Side-chain choices at a nanobody interface with a cupin domain

Target sequence: MANTKEQEMHTKSASPTGTHLKLRFVNDMIDKDQLEPAPIRPAWILEGNPEAKGKQLAGHKFGWGDATHWSCTAGKFQWQYGWDESVMFLEGEVTITDENGNVYVGTPGTFLFFPAGTTAVWEVPTYIRKLAFNQKPVPWYLHYQSRIIERLKGAMPGGLR

Starting nanobody sequence: QVQLVESGGGSVQAGGSLRLSCVASGDTSSLRIFGWFRQAPGKEREGVAALNSNLDNTYYADSVKGRFTVSLDNAKNTVYLQMNSLKPEDTALYYCAAEYLLHGDPFDPNAYLYWGQGTQVTVSA

The two are predicted to dock like this:
């Protein structure tokens, strides 16, 4: 049982929203016909007129992470990562260049991880579609605080970083 | 192509209530993420409340949790912020923001493409 669920139960009598409405498992289709327009920031577009679409499939109720289905047509753009993002490419192809000039090719079945605080240049020749998982980065001081708390409870620090 | 107009600001004594409204117009059919931000003089703009209508999630800053409620009326393309038990530290210029897809932190101003002009809220002791 997550401690956040416990805290929510303690505040439910004063909470403005119903707590049971968003605690169900998410069961959704990965269907590109259900993607909706999600334009890329114009300042990030380098070449062409890439048209992005997206749909958020699931998210942490405190906004600490999400799962998103996303697609984009031909174009070149720079993406800035505020959070960690894990990506599984589903369809099409993309060439991605990191800040050091390293080049990565995304095709169906390829996995790529983008650390928070980095940027990448995406070049889409025709079309790309992906499933992405975004996670809020844990600052080092919160990381150490959580390990100290677990040691005080007598719990093993189970591979925490 | 999207315009956001806030209203409902004003002056109120501590303990009072106000409801802010944000009317979205233009090409609004794909907007899913709505945020309320505030900025007091000499301070950075901070997120107050946000709503992700695609996931039916709401988010609140710790300083307003339990006092403020964000909601959406799809028929009117209007986002509301109900502010109860107001405190002098809630005094600020309040902004509405909107976006198509949540990319990261709902309280990061850079996550939002469209912004309103702001409405002033003043809470006197």
């Amino acid at each position: 049982m997550a401690n956040t669920k416990e805290q929510e139960m303690h505040t439910k009598s004063a909470s403005p929203t119903g707590t049971h409405l968003k605690l169900r498992f998410v069961n959704d289709m990965i269907d590109k016909d259900q993607l909706e327009p999600a334009p890329i920031r114009p300042a990030w577009i380098l070449e062409g007129n890439p048209e992005a679409k997206g749909k958020q499939l699931a998210g942490h109720k405190f906004g600490w992470g999400d799962a998103t289905h996303w697609s984009c047509t031909a174009g070149k753009f720079q993406w800035q990562y505020g959070w960690d993002e894990s990506v599984m490419f589903l369809e099409g192809e993309v060439t991605i260049t990191d800040e050091n000039g390293n080049v990565y090719v995304g095709t169906p079945g390829t996995f790529l991880f983008f650390p928070a605080g980095t940027t990448a240049v995406w070049e889409v020749p025709t079309y790309i579609r992906k499933l992405a998982f975004n996670q809020k980065p844990v600052p080092w001081y919160l990381h150490y605080q959580s390990r100290i708390i677990e040691r005080l409870k007598g719990a093993m620090p189970g591979g925490l970083r | 192509q999207v315009q956001l107009v806030e209203s409902g600001g004003g002056s109120v004594q501590a303990g009072g209530s106000l409801r802010l409204s944000c009317v979205a117009s233009g090409d609004t059919s794909s907007l899913r993420i709505f945020g309320w931000f505030r900025q007091a003089p000499g301070k950075e703009r901070e997120g107050v409340a946000a709503l992700n209508s695609n996931l039916d999630n709401t988010y609140y800053a710790d300083s307003v949790k339990g006092r403020f409620t964000v909601s959406l009326d799809n028929a009117k393309n209007t986002v509301y912020l109900q502010m109860n038990s107001l405190k002098p530290e809630d005094t600020a210029l309040y902004y509405c923001a909107a976006e198509y897809l949540l990319h990261g932190d709902p309280f990061d101003p850079n996550a939002y493409l469209y912004w309103g002009q702001g409405t002033q809220v003043t809470v006197s002791a």

The target is an (S)-ureidoglycine aminohydrolase cupin domain-containing protein from Stappiaceae, possibly just one domain of it. The site spans its E36 to R41 loop, the G54 to G59 strand and following loop, and a patch around W79 and W83. The nanobody meets it with all three binding loops: CDR1, CDR2 and CDR3. Numbering runs sequentially along each chain and follows no antibody scheme.

Every structure and binding effect here is computed, not measured. All edits are to the nanobody, and each design is compared with the parent, the best design so far.

As I see it, L55Y with P106K is a large predicted loss for binding. In CDR2, L55 lies against target Q56, L57 and A58, while P106 in CDR3 grazes target G63. The variant has no reliable pose, so its contacts are unknown. Tyrosine may fit the strand poorly, or losing proline may loosen the loop.

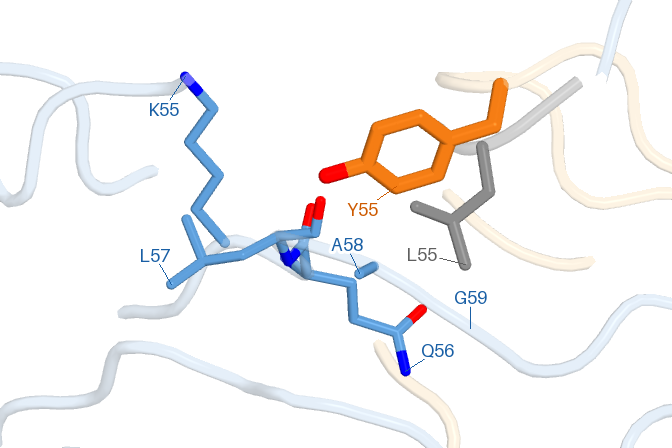
L55Y laid onto the parent's pose beside target K55 to G59, with the old side chain gray, the new one orange and the target blue. Only one of the repeated predictions is pictured each time, with dashes for its possible hydrogen bonds; some don't hold up in repeat predictions, and the text doesn't count them.

Y100F with G104W is predicted to weaken binding. Both sit in CDR3, Y100 against target A38 and P39, and G104 just reaching target W83. Phenylalanine keeps the ring but drops the hydroxyl, and tryptophan adds bulk where there was none. With the pose uncertain, either could be responsible.

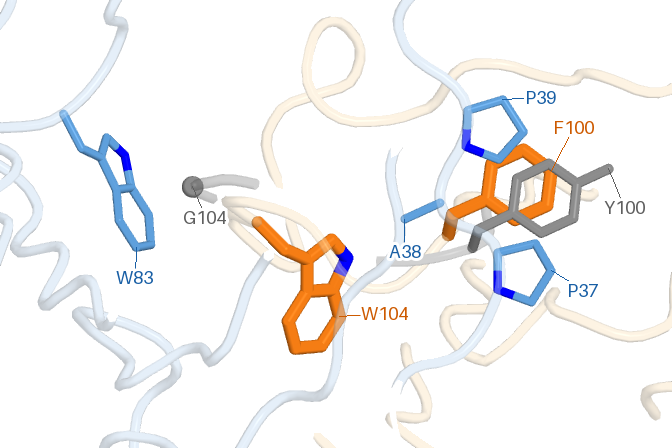
Y100F and G104W with target P37, A38, P39 and W83.

Summary for R32H, L101Y and L102Y: a predicted setback. R32 in CDR1 forms a salt bridge with target E36, which a shorter, mostly neutral histidine is unlikely to keep. In CDR3, L101 nestles among target A38, G54 to Q56 and T68, and L102 makes a backbone hydrogen bond to target Q56. Tyrosines may crowd this spot, but no clear pose emerges.

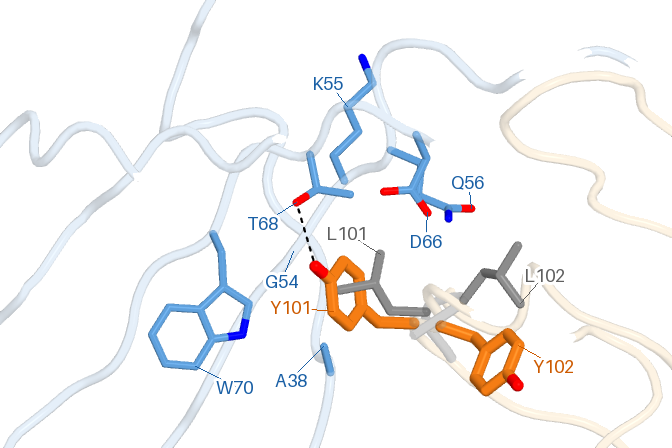
L101Y and L102Y with target A38, G54 to Q56 and T68.

To my eye, N54E with L113A is a predicted gain. Glutamate keeps asparagine's hydrogen bond to the target Q56 backbone and also lies along target K55 and Q56, where the lysine plausibly welcomes a negative charge. At the end of CDR3, alanine rests against target R41, which leucine only brushed.

The pose also shifts. Nanobody R32 trades its salt bridge for hydrogen bonds to the backbone of target P37 and G54, and nanobody D105 gains a salt bridge with target K136. The credit cannot be divided, and both edits enter the parent.

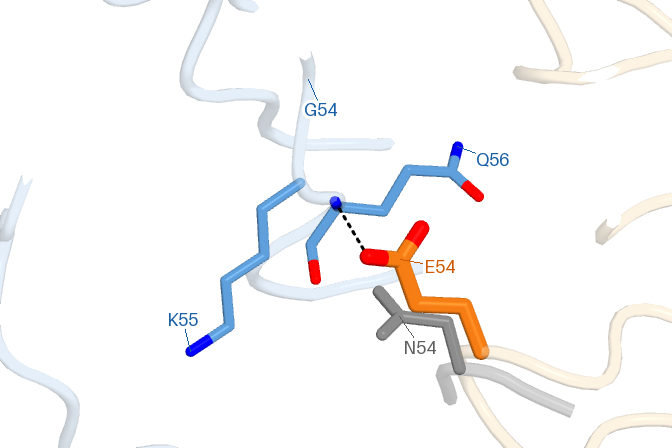
N54E with target G54, K55 and Q56.

L55S with H103Q is expected to weaken binding sharply. Serine gives up the hydrophobic surface that L55 lays on target Q56 and A58, and glutamine removes the CDR3 ring that meets target W79. Lost packing is a reasonable guess, although the pose is unresolved.

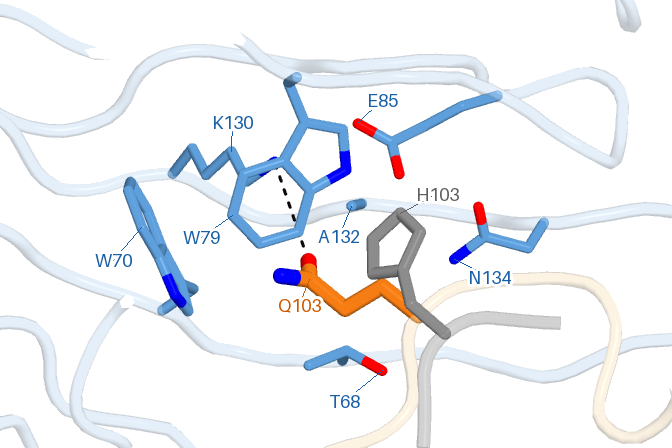
H103Q with target T68, W70 and W79.

Summary for R32F, E54R and G104R: a large predicted setback, with no dependable pose. Phenylalanine cannot supply the side-chain hydrogen bonds that arginine offers the target backbone at E36, P37 and G54. E54R puts a positive charge beside target K55, and G104R adds a long side chain near target W83. Any of these could hurt.

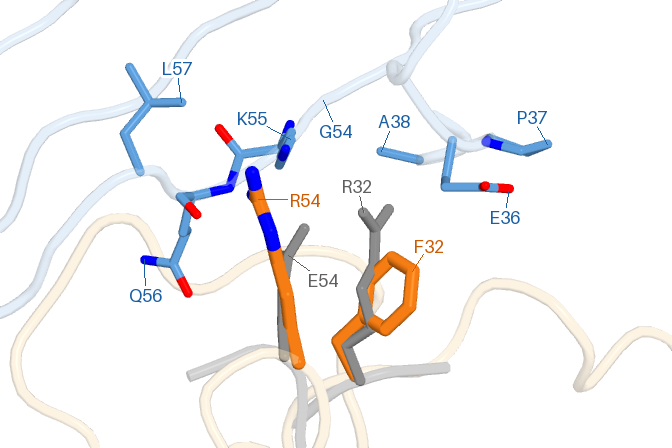
E54R and R32F laid onto the parent's pose, with target E36 to A38 and G54 to L57.

I read L55R with D105T as a large predicted loss. Arginine brings charge to leucine's contact with target Q56 and A58. Threonine removes the charge that pairs D105 with target K136, beside its contact with target W83. Both seem chemically costly, but the model cannot place the variant with confidence.

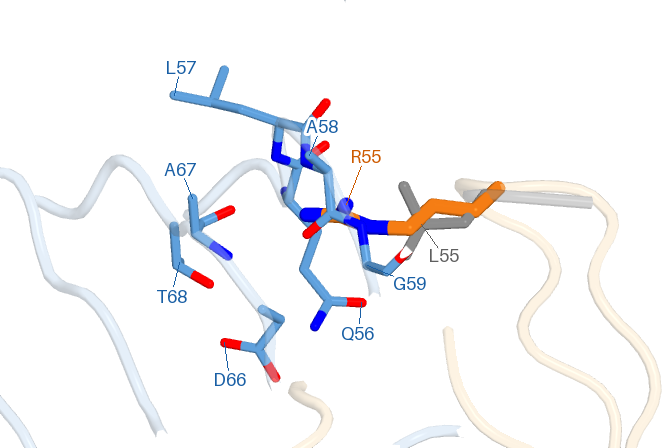
L55R laid onto the parent's pose, with target Q56 to G59 and T68.

S30T with R32K strengthens predicted binding. In CDR1, serine touches only target P37, whereas threonine touches E36 as well and hydrogen bonds to the P37 backbone. Lysine exchanges arginine's backbone hydrogen bonds for a salt bridge with target E36. The pair seems to suit a loop offering both an acid and an exposed backbone, and both edits are carried forward.

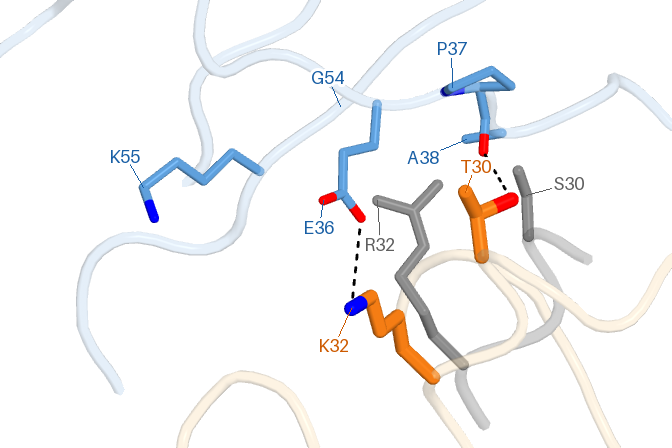
R32K and S30T with target E36, P37, A38 and G54.

Summary for Y100I and G104D: a large predicted setback. Isoleucine replaces the flat ring lying on target A38 and P39 with a branched chain, and aspartate brings charge near target W83. Rings often stack well on proline, so lost stacking may contribute, though the pose is too uncertain to show it.

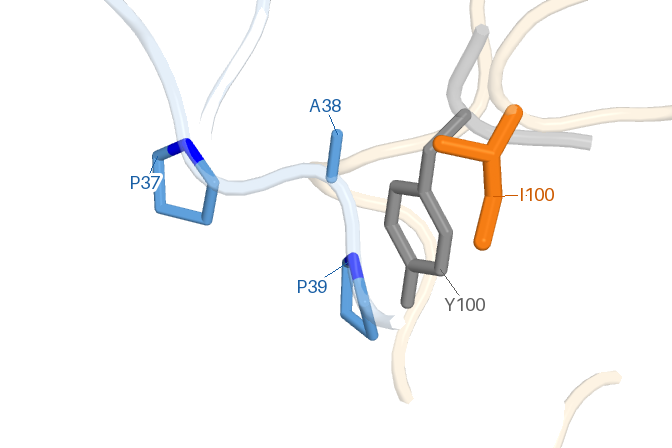
Y100I with target P37, A38 and P39.

In my reading, D27E with T30N is a predicted loss. In CDR1, D27 skims target P39, and glutamate makes no lasting contact. Asparagine still touches target E36 but loses threonine's packing and hydrogen bond at P37, which is probably the greater cost.

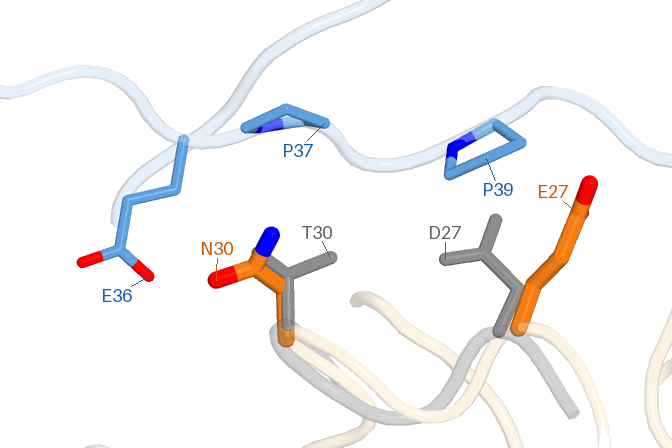
T30N and D27E with target E36, P37 and P39.

T58S with Y100I is predicted to weaken binding greatly, and yields no trustworthy pose. T58 in CDR2 has only a glancing contact with target K61, and serine merely removes a methyl group. Y100I has now fared badly with different partners, which points toward the missing ring without isolating it.

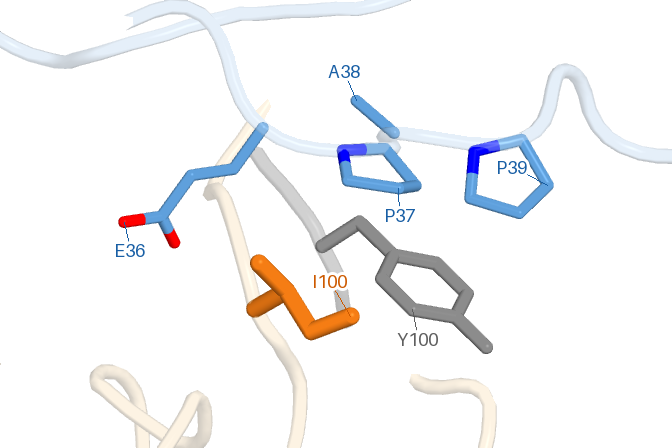
Y100I with target E36 to P39.

Summary for E99L, L102R and Y112R: a large predicted setback. Leucine cannot keep the salt bridge between E99 in CDR3 and target R41. Arginine at 112 adds positive charge where tyrosine skirts that same residue, and L102R alters the residue hydrogen bonded to target Q56. Repulsion near R41 is plausible, but the pose remains undetermined.

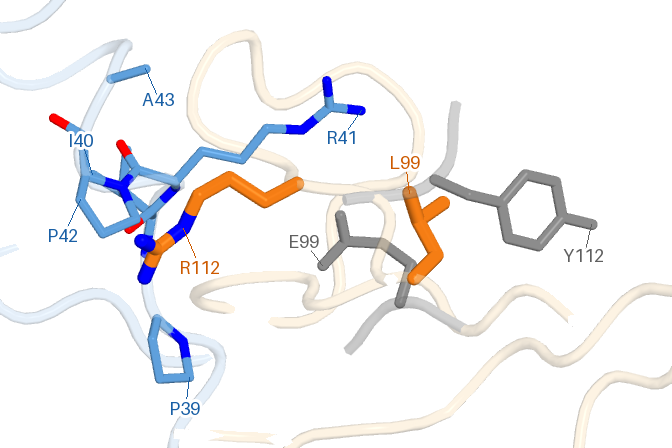
E99L and Y112R laid onto the parent's pose, with target P39 to A43.

The way I see it, K32R with E99G and N110A is a large predicted loss. The pose moves, and the salt bridges at both 32 and 99 disappear: arginine hardly reaches target E36, and glycine has no stable contact. In CDR3, A110 leans on target R41 and W44 in place of asparagine's backbone hydrogen bond to R41. Nanobody T30 also loses its hold on target E36 and P37. The broken charge pairs are likely contributors.

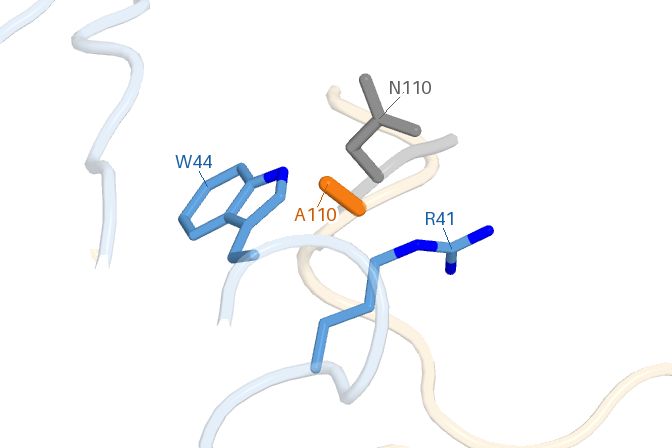
N110A with target R41 and W44, the parent laid onto the new pose.

E54D, E99T and L101V together weaken predicted binding severely. Aspartate keeps the charge but shortens the reach toward target K55 and Q56. Threonine cannot form a salt bridge with target R41, and valine offers less surface to target A38, G54, Q56 and T68. Without a settled pose, these explanations stay tentative.

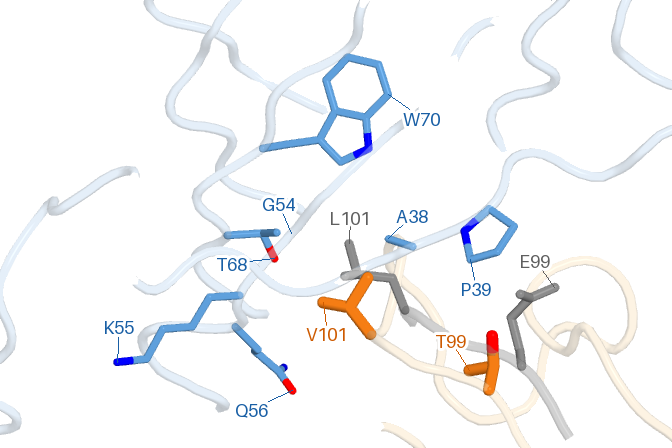
L101V and E99T with target A38, P39, G54 to Q56 and T68.

Summary for N57Q, E99D and N110A: a predicted improvement. In CDR2, asparagine rests on target L21, whereas the longer glutamine hydrogen bonds to the target G59 backbone. D99 keeps the salt bridge with target R41, and A110 keeps the backbone hydrogen bond to it. N110A is therefore tolerable here, which suggests that its earlier showing owed more to its partners.

Elsewhere in CDR3, L102 gives up its bond to target Q56 and settles against target W83. H103 gains a backbone-to-backbone hydrogen bond with target G82, and D105 leaves target W83 to lie against K136. No single edit can claim the gain, and all three join the parent.

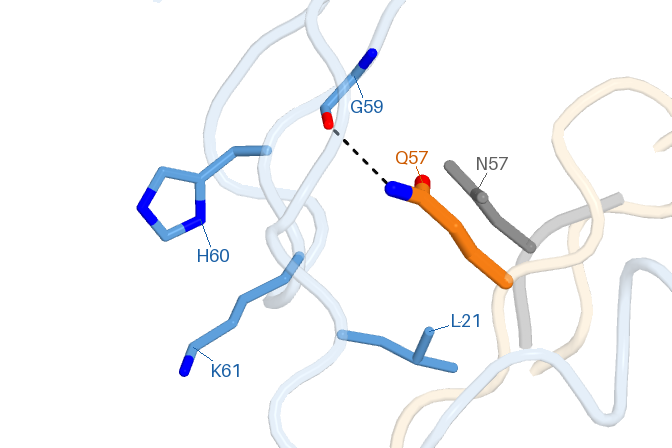
N57Q with target L21, G59, H60 and K61.

I take T30H with L55T and D56L to be a large predicted loss. Histidine replaces the threonine fitted to target E36 and P37, and threonine at 55 offers target Q56 and A58 less hydrophobic surface. D56 in CDR2 has no persistent target contact to lose. No convincing pose is available to separate these effects.

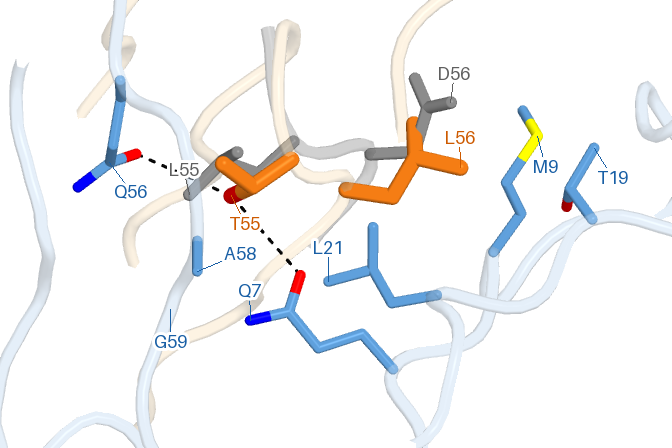
L55T and D56L with target L21, Q56, A58 and G59.

S53L with Y100W is expected to weaken binding greatly. Position 53 in CDR2 makes no steady contact as either residue, and tryptophan still lies on target A38 and P39. However, the pose shifts. Nanobody L101 and D105 pick up target T68 and W83 respectively, while T30 loses its packing and hydrogen bond at target E36 and P37. The larger ring may displace CDR1, or leucine may reshape CDR2.

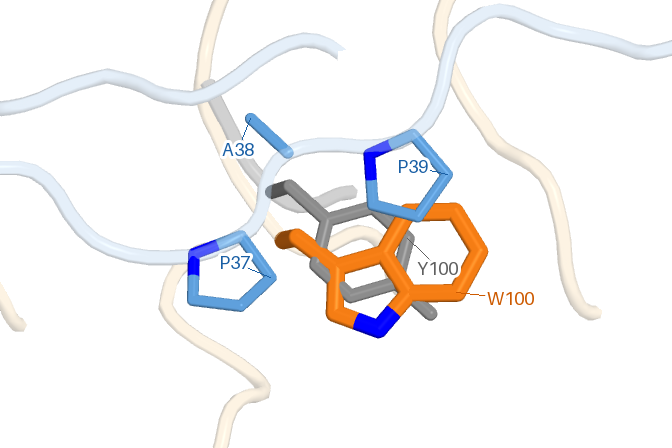
Y100W with target P37, A38 and P39.

The best design overall carries S30T, R32K, N54E, N57Q, E99D, N110A and L113A. It is predicted to bind far better than the start, and its interface is modelled with confidence.

Final nanobody sequence: QVQLVESGGGSVQAGGSLRLSCVASGDTSTLKIFGWFRQAPGKEREGVAALNSELDQTYYADSVKGRFTVSLDNAKNTVYLQMNSLKPEDTALYYCAADYLLHGDPFDPAAYAYWGQGTQVTVSA

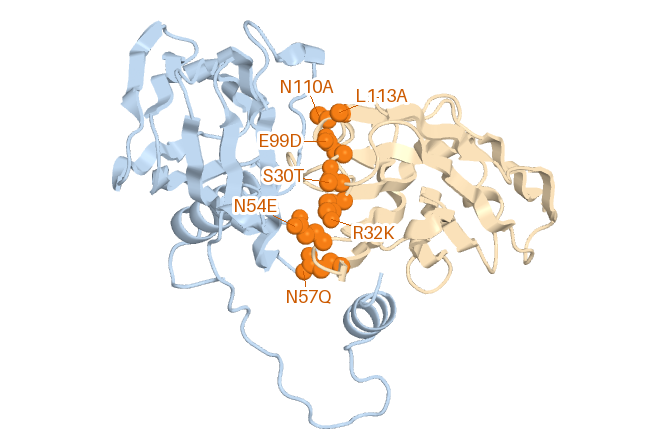
The final complex, with the target pale blue, the nanobody pale orange and side chains that differ from the start as orange spheres.

The predictions favor a binder that answers this target's charges: lysine at 32 for target E36, an acid at 99 for target R41, and aspartate at 105 for target K136. Alanines at 110 and 113 sit well beside target R41. The modelled interface also favors polar side chains that reach the target's backbone, with threonine at 30 for P37, glutamate at 54 for Q56 and glutamine at 57 for G59.

For packing, the predictions favor keeping nanobody L55 on the target strand, Y100 and L101 against the loop at target A38, and L102 and H103 at target W83 and W79. They argue against removing the acid at 99, adding positive charge near target K55 or R41, and replacing L55, Y100 or G104. Because edits always come in groups, these are preferences inferred from combinations, and none is established for a single position.